Target, a type II toxin-antitoxin system RelE/ParE family toxin: MSRSLAFRRQARQEFDAAGDWYERERSGLGQAFLAEVERVLQRVVSNPEAFPEVLEGIRKAVIKRFPYCLYFRIRGEVIVVLAVFHSARNPAVWRTRK

Starting nanobody, numbered sequentially along the chain: QLQLQESGPGLVKPSETLSLTCTVSGGSGEVQFGSWGWIRQPPGKGLEWIGHIYLADKTKYNPSLENRVTISVDTSKNQFSLKLSSVTAADTAVYYCARERNPYGRGPAFDVRGQGTLVTVSS

The two are predicted to dock like this:
């Protein structure tokens, strides 16, 4: 049974900003980014424990074809997306998110 | 074979709230993913975009309606809904629920929609 999704506000802002940026760079690229993130999220909600834990309680999913990673926590029947983060950025920005 | 089906009352009194539900089934139609919207067609007029909800969370509404519109998702029932408050005769229309393929396009682009349901606003 798949869990439901919840985004922390900062993670939602990161996701939206990345999608908007890609779409401005090339028409259709933002849609491709969104589609890849959605594909990853479908896998996460179906089998979240298949993704490696990189900090206590925090798991990482790689967004293929884009230099982004998605970080999440399992809270019961909810997957909480903590960050949608460019691979080159300092991870300290999201490490304290709950 | 993604399928969308509108349901709700066909008659609504003026000043009340129009409430419709769209049930999503078939294919990979999980409502918490993707972009889901409402459109309407008043008698003798073209289609009017009402709004959408994206990834069960982010809403965008037609500015002419935004003060009266709420779109929401019920993931447990795989449904999304429309509430339009303070209706008048001008809100009489065929209402359609739909999936949007690209929320970044210059206007809403729907690739799958329901058959539509007539809602009449009358005393």
């Amino acid at each position: 049974m798949s869990r439901s999704l919840a985004f922390r506000r900062q993670a939602r802002q990161e996701f939206d900003a990345a999608g908007d940026w890609y779409e401005r760079e090339r028409s259709g690229l933002g849609q491709a980014f969104l589609a890849e993130v959605e594909r990853v999220l479908q896998r996460v909600v179906s089998n979240p424990e298949a993704f490696p834990e990189v900090l206590e309680g925090i798991r990482k999913a790689v967004i293929k074809r884009f230099p982004y990673c998605l970080y999440f926590r399992i809270r019961g029947e909810v997957i909480v997306v903590l960050a949608v983060f460019h691979s080159a950025r300092n991870p300290a920005v999201w490490r304290t998110r709950k | 074979q993604l399928q969308l089906q509108e349901s709700g009352p066909g008659l609504v009194k003026p000043s009340e709230t129009l409430s419709l539900t769209c049930t999503v089934s078939g294919g990979s139609g999980e409502v918490q993913f993707g972009s889901w919207g409402w459109i309407r067609q008043p008698p003798g007029k073209g289609l009017e975009w009402i709004g959408h909800i994206y990834l069960a969370d982010k809403t965008k509404y037609n500015p002419s309606l935004e003060n009266r519109v709420t779109i929401s998702v019920d993931t447990s029932k795989n449904q999304f809904s429309l509430k339009l408050s303070s209706v008048t005769a001008a809100d009489t229309a065929v209402y359609y629920c739909a999936r949007e393929r690209n929320p970044y396009g210059r206007g809403p682009a729907f690739d799958v929609r329901g058959q539509g349901t007539l809602v009449t606003v009358s005393s």

All structures and binding outcomes here were computed rather than measured.

## Mutant 1: R101K

What R101K did, basically, was leave predicted binding as it was. Arginine and lysine at this CDR3 position both only grazed target Q31, so there was probably little to gain or lose. The starting design remained the parent, meaning the best design so far.

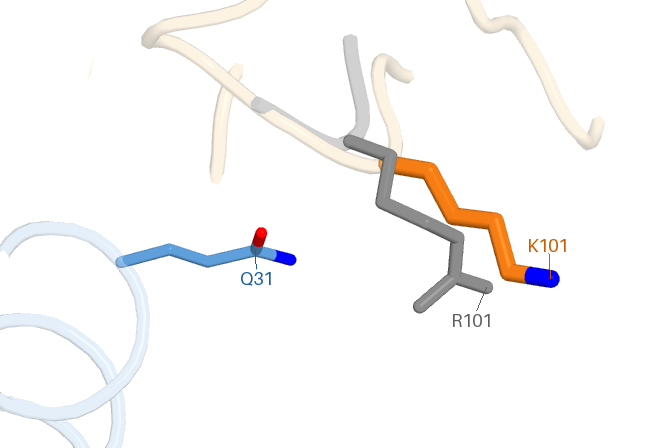
R101K beside target Q31, with the old side chain gray, the new one orange and target residues blue. Throughout, dashed lines are the polar contacts of just the one model drawn; the text counts only contacts that most of the models share.

## Mutant 2: R101Y/N102Q/Y104H

The R101Y/N102Q/Y104H mutant was predicted to bind far less avidly than the parent and was dropped. In CDR3, N102 had hydrogen-bonded to target Q31, and Y104 had rested against target G19, D20, E23, G30 and L34. The mutant could not be placed reliably, and no single replacement could be blamed.

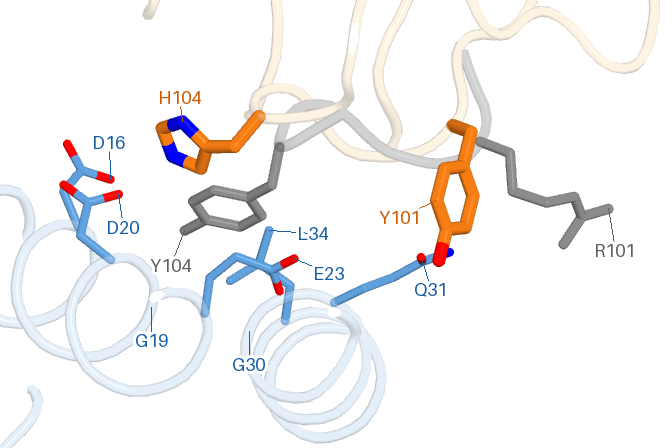
Y104H and R101Y overlaid on the parent's pose, near target G19, D20, E23, Q31 and L34.

## Mutant 3: F33N/D57E/N102L

The F33N/D57E/N102L variant was expected to bind far less avidly than the parent, which was kept. F33 in CDR1 had packed against target L5, L41, Q42 and V45, while D57 in CDR2 had formed a salt bridge with target R12. No dependable pose emerged. Small, polar asparagine plausibly suited that largely nonpolar patch poorly, though the other replacements may have contributed.

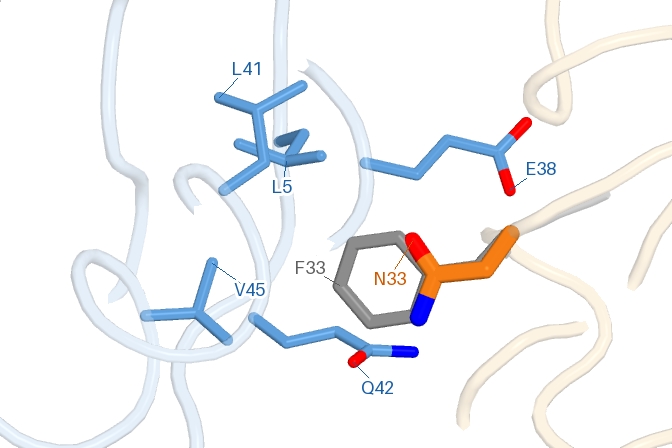
F33N overlaid on the parent's pose, near target L5, L41, Q42 and V45.

## Mutant 4: Q32V

Modeling suggested that Q32V loosened binding relative to the parent, and it was discarded. Q32 in CDR1 had hydrogen-bonded to the backbone of target R3 and L5. A valine side chain cannot make such bonds, which may explain the loss, although the mutant's placement was uncertain.

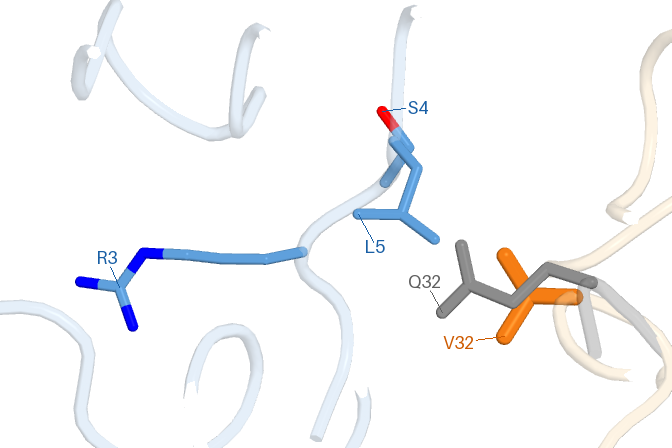
Q32V beside target R3, S4 and L5.

## Mutant 5: K58L

The K58L variant was predicted to bind far more tightly than the parent and took its place. K58 in CDR2 had lain against target R12 and D16, forming a salt bridge with D16. Leucine instead packed against target F7, R12 and F15, suggesting that covering those two aromatic rings was worth more than the charge pair. Binder G34 also gained a backbone hydrogen bond to target E38, while N102 lost its bond to target Q31.

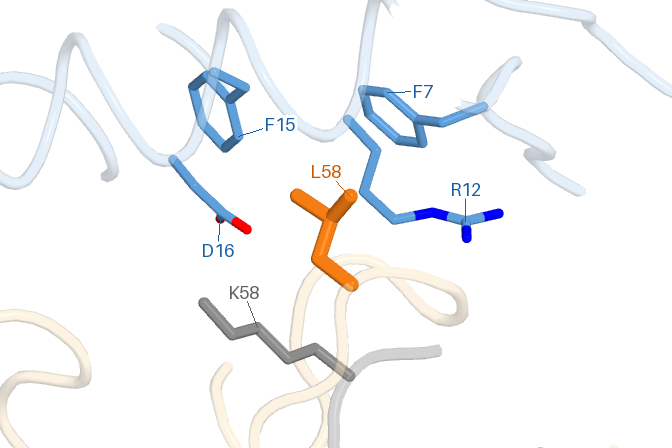
K58L among target F7, R12, F15 and D16.

## Mutant 6: D57Y/N102S/P103L

In essence, D57Y/N102S/P103L reduced predicted binding, and it was set aside. Y57 reached target F15 and D16 but gave up aspartate's salt bridge with target R12 and hydrogen bond to the target's F7 backbone. In CDR3, S102 lost a hydrogen bond to target E23, while L103 kept proline's contact with target L34. New hydrogen bonds apparently did not repay these losses.

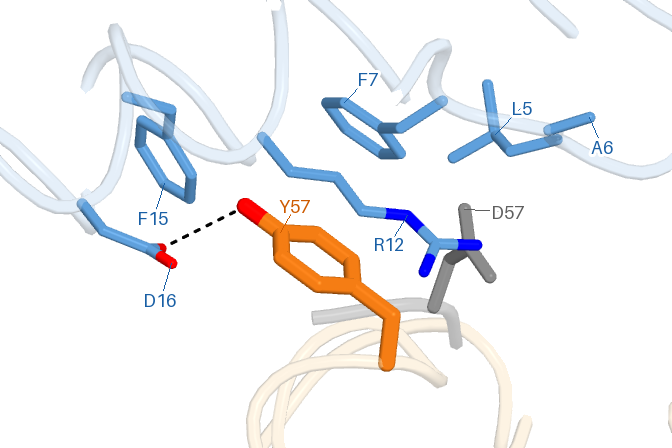
D57Y near target F7, R12, F15 and D16.

## Mutant 7: F33L/D57I/R101Y

The F33L/D57I/R101Y mutant was expected to bind much less avidly than the parent and was not kept. F33 had touched target L41, Q42 and V45, but the smaller leucine reached only Q42. I57 still lay against target F7 and R12, without aspartate's polar bonds. Y101 preserved a backbone hydrogen bond to target Q31, making the other two replacements likelier causes.

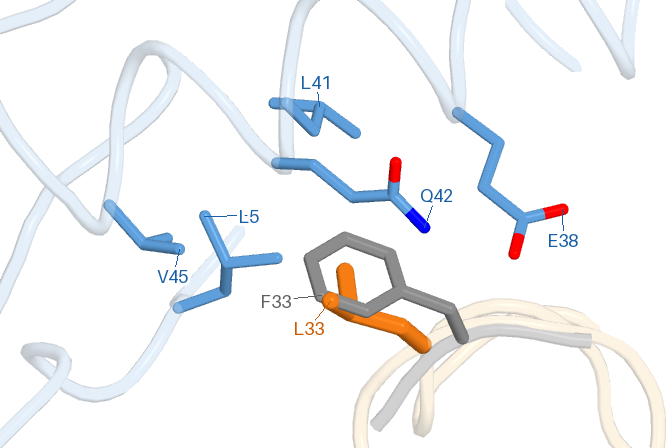
F33L near target L41, Q42 and V45.

## Mutant 8: G105K

By prediction, the G105K variant was likely to bind about as well as the parent, which stayed. Glycine in CDR3 had scarcely reached target E23, whereas lysine lay against it and hydrogen-bonded to target S27. The extra contacts brought no evident benefit.

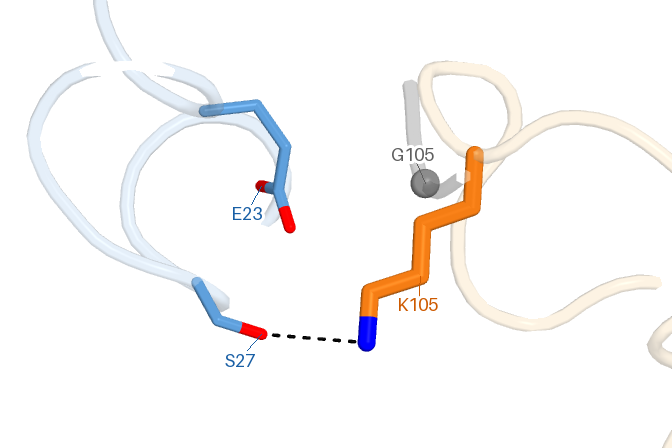
G105K beside target E23 and S27.

## Mutant 9: Y54L/L58K/Y104W

The modeled complex suggested that Y54L/L58K/Y104W left binding about the same, so the parent was retained. L54 in CDR2 kept tyrosine's packing against target F15 and L34 but lost its hydrogen bond to target D16. Lysine at 58 gave up target F7 and F15, while W104 added contact with target F15 and hydrogen bonds to D16. Since K58L alone had helped greatly, the other replacements may have offset its reversal.

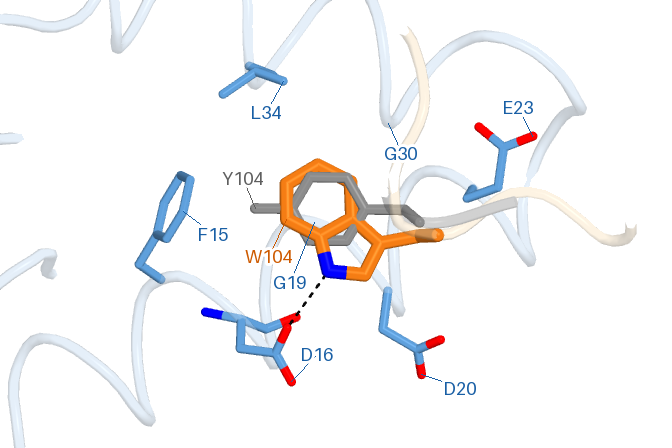
Y104W against target F15, D16, G19, D20 and E23.

## Mutant 10: S35A/Y104F/G105K

The S35A/Y104F/G105K variant was computed to bind more tightly than the parent, and all three replacements were carried forward. F104 covered the same target residues as tyrosine, suggesting that the hydroxyl was dispensable. K105 hydrogen-bonded to target S27, though it had been neutral alone. Position 35 in CDR1 made no lasting target contact either way, and the contacts did not clearly explain the gain.

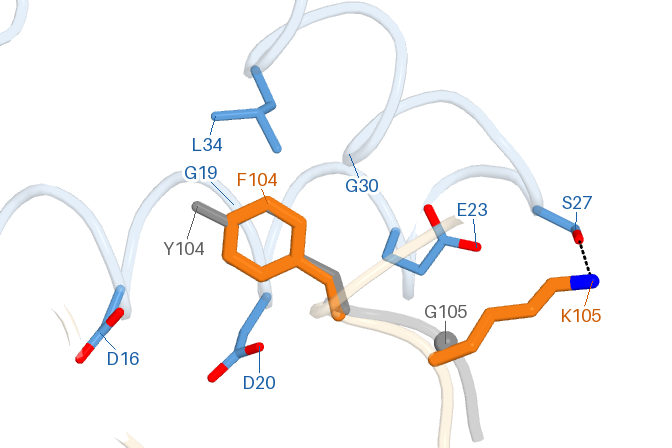
Y104F and G105K near target G19, E23, S27, G30 and L34.

## Mutant 11: F104R

What F104R did was reduce predicted binding, so phenylalanine stayed. Arginine reached the same target residues, adding a salt bridge with D20 and a hydrogen bond to the G19 backbone, but binder L55 lost contact with target L34 and L41. A flat ring probably suited the surface over target G19 and G30, which lack side chains, better than a flexible, charged chain.

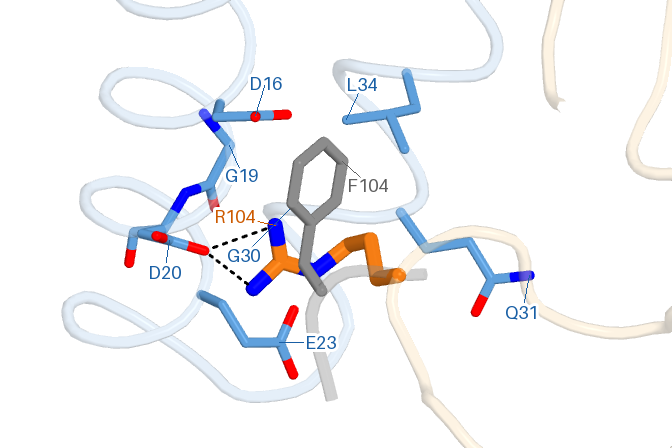
F104R against target G19, D20, E23, G30 and L34.

## Mutant 12: R101K

On this newer background, the R101K mutant was expected to bind much as the parent did, and it was not adopted. Both residues hydrogen-bonded to target Q31 through their own backbone, which presumably made the side chain unimportant.

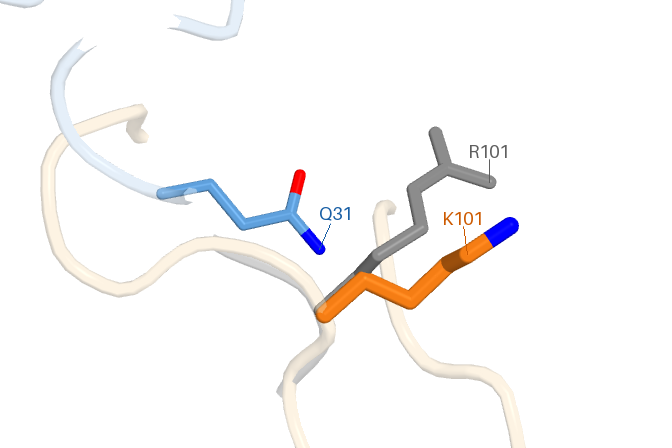
R101K next to target Q31.

## Mutant 13: Q32L/Y54L

The Q32L/Y54L variant was predicted to bind more avidly than the parent and succeeded it. L32 gave up glutamine's hydrogen bonds to the target backbone, kept its packing against target S4 and L5, and reached target V45. Leucine's extra length may have allowed packing that valine could not provide. L54 held on to target F15 but lost D16 and L34. Neither replacement was tested alone.

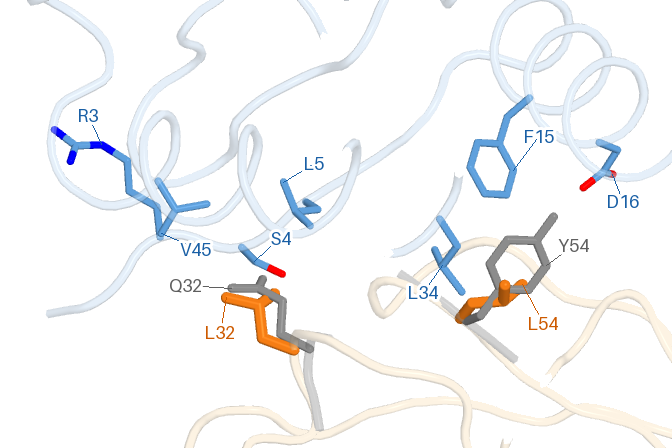
Q32L and Y54L with target S4, L5, F15, D16 and V45.

## Mutant 14: L58W/F104W

The modeled complex indicated that L58W/F104W loosened binding, leaving the parent in place. W104 again hydrogen-bonded to target D16 and made broader contact than phenylalanine. W58, however, sat against target R12 and D16, as lysine had, and lost leucine's contacts with target F7 and F15. That loss was the more plausible cause.

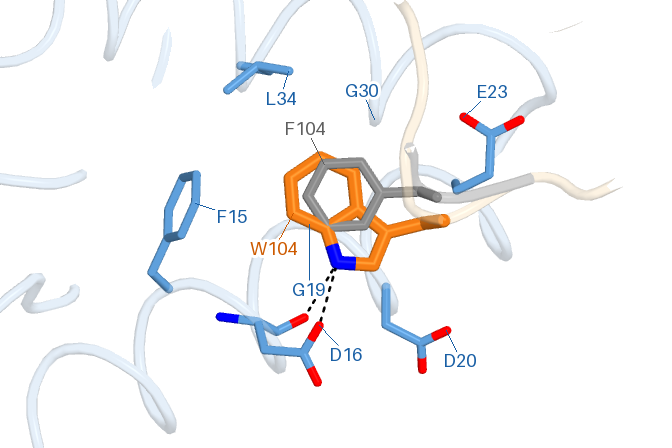
F104W against target F15, D16, G19, E23 and L34.

## Mutant 15: F33Y/L55E/L58E

The F33Y/L55E/L58E variant was expected to bind far less tightly than the parent and was rejected. L55 in CDR2 had contacted target F7, F15, L34, E38 and L41, sharing the two rings with binder L58. The model found no trustworthy arrangement for the mutant. Two carboxylates probably fitted badly on a hydrophobic patch flanked by target D16 and E38, though F33Y may also have hurt.

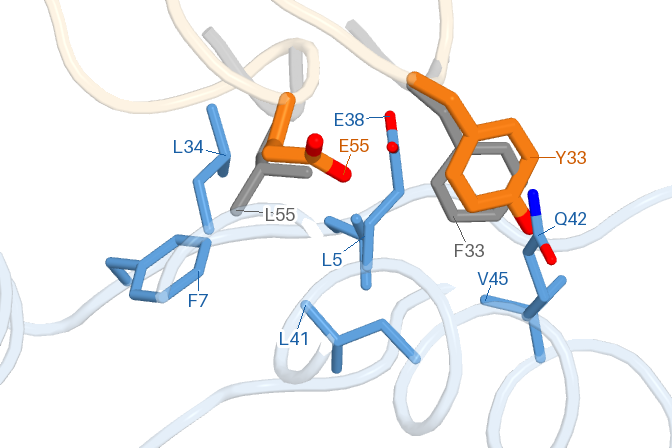
L55E and F33Y overlaid on the parent's pose, near target F7, L34, E38, L41 and Q42.

## Mutant 16: E30S/A56G/R101K

Basically, E30S/A56G/R101K boosted predicted binding, and the mutant became the parent. Positions 30 in CDR1 and 56 in CDR2 had no persistent target contact before or after. R101K, twice neutral alone, kept the backbone bond to target Q31. Binder L55 even lost contact with target L34 and E38, so the contacts left the improvement unexplained.

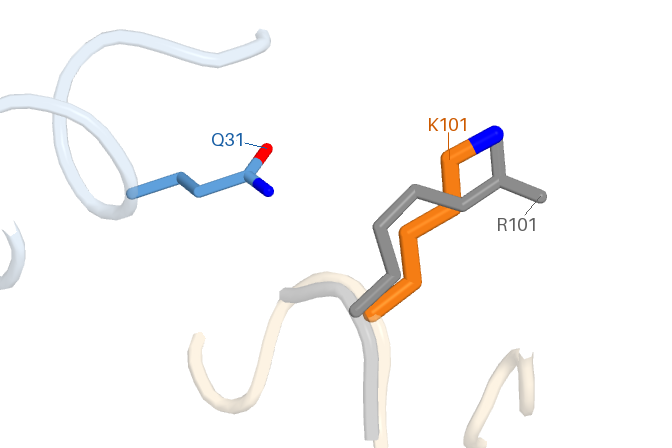
R101K alongside target Q31.

## Mutant 17: L32V/F33Y/N102R

The L32V/F33Y/N102R mutant was predicted to bind less avidly than the parent and was dropped. V32 lost leucine's contact with target L5, and Y33 kept target E38 and Q42 but lost L41. R102 only brushed target S27, whereas asparagine had hydrogen-bonded to target E23 and packed against Q31. Any of these losses could have contributed.

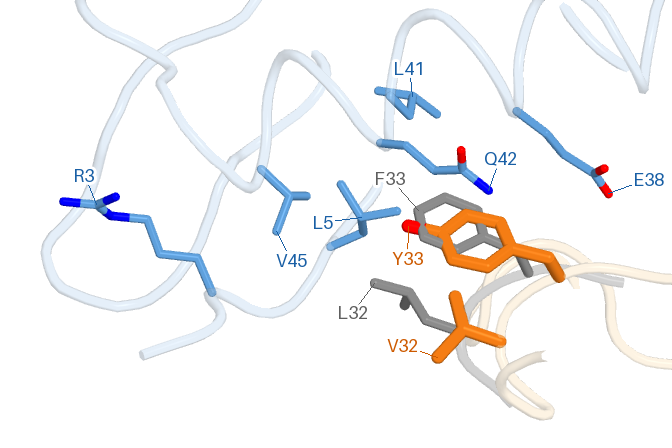
F33Y and L32V near target L5, E38, L41 and Q42.

## Final design

The best design was mutant 16, predicted to bind far better than the starting nanobody. It carried E30S/Q32L/S35A/Y54L/A56G/K58L/R101K/Y104F/G105K, and its interface was modeled with confidence.

Final sequence: QLQLQESGPGLVKPSETLSLTCTVSGGSGSVLFGAWGWIRQPPGKGLEWIGHILLGDLTKYNPSLENRVTISVDTSKNQFSLKLSSVTAADTAVYYCAREKNPFKRGPAFDVRGQGTLVTVSS

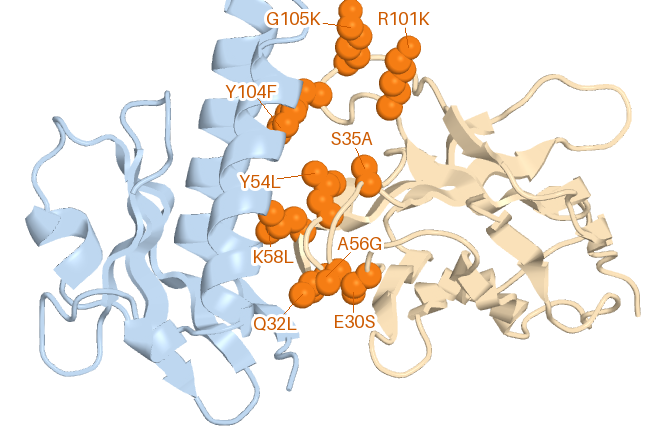
The final complex, with the target pale blue, the binder pale orange and side chains that differ from the start as orange spheres.

## What the predictions favored

The predictions favored CDR2 leucines at 54, 55 and 58 over the hydrophobic patch formed by target F7, F15 and L41, with the clearest evidence for L58. In CDR1, they favored leucine at 32 against target L5 and phenylalanine at 33 against the target helix bearing E38, L41 and Q42. In CDR3, they favored an aromatic ring at 104, phenylalanine in the best design, over target G19 and G30.

Polar contacts completed the modeled interface: binder D57 paired with target R12, binder K60 with target D20, and binder N102 with target E23. K60 was never varied, and D57 and N102 only in combination, so their individual worth remained uncertain. Position 101 accepted arginine or lysine, and 105 glycine or lysine.

The predictions argued directly against valine at 32, lysine at 58 and arginine at 104. Combined replacements also cautioned against acidic residues at 55 and 58, tryptophan at 58, and changing F33, D57 or N102. Overall, they favored well-fitted nonpolar side chains over extra hydrogen bonds or salt bridges gained at their expense.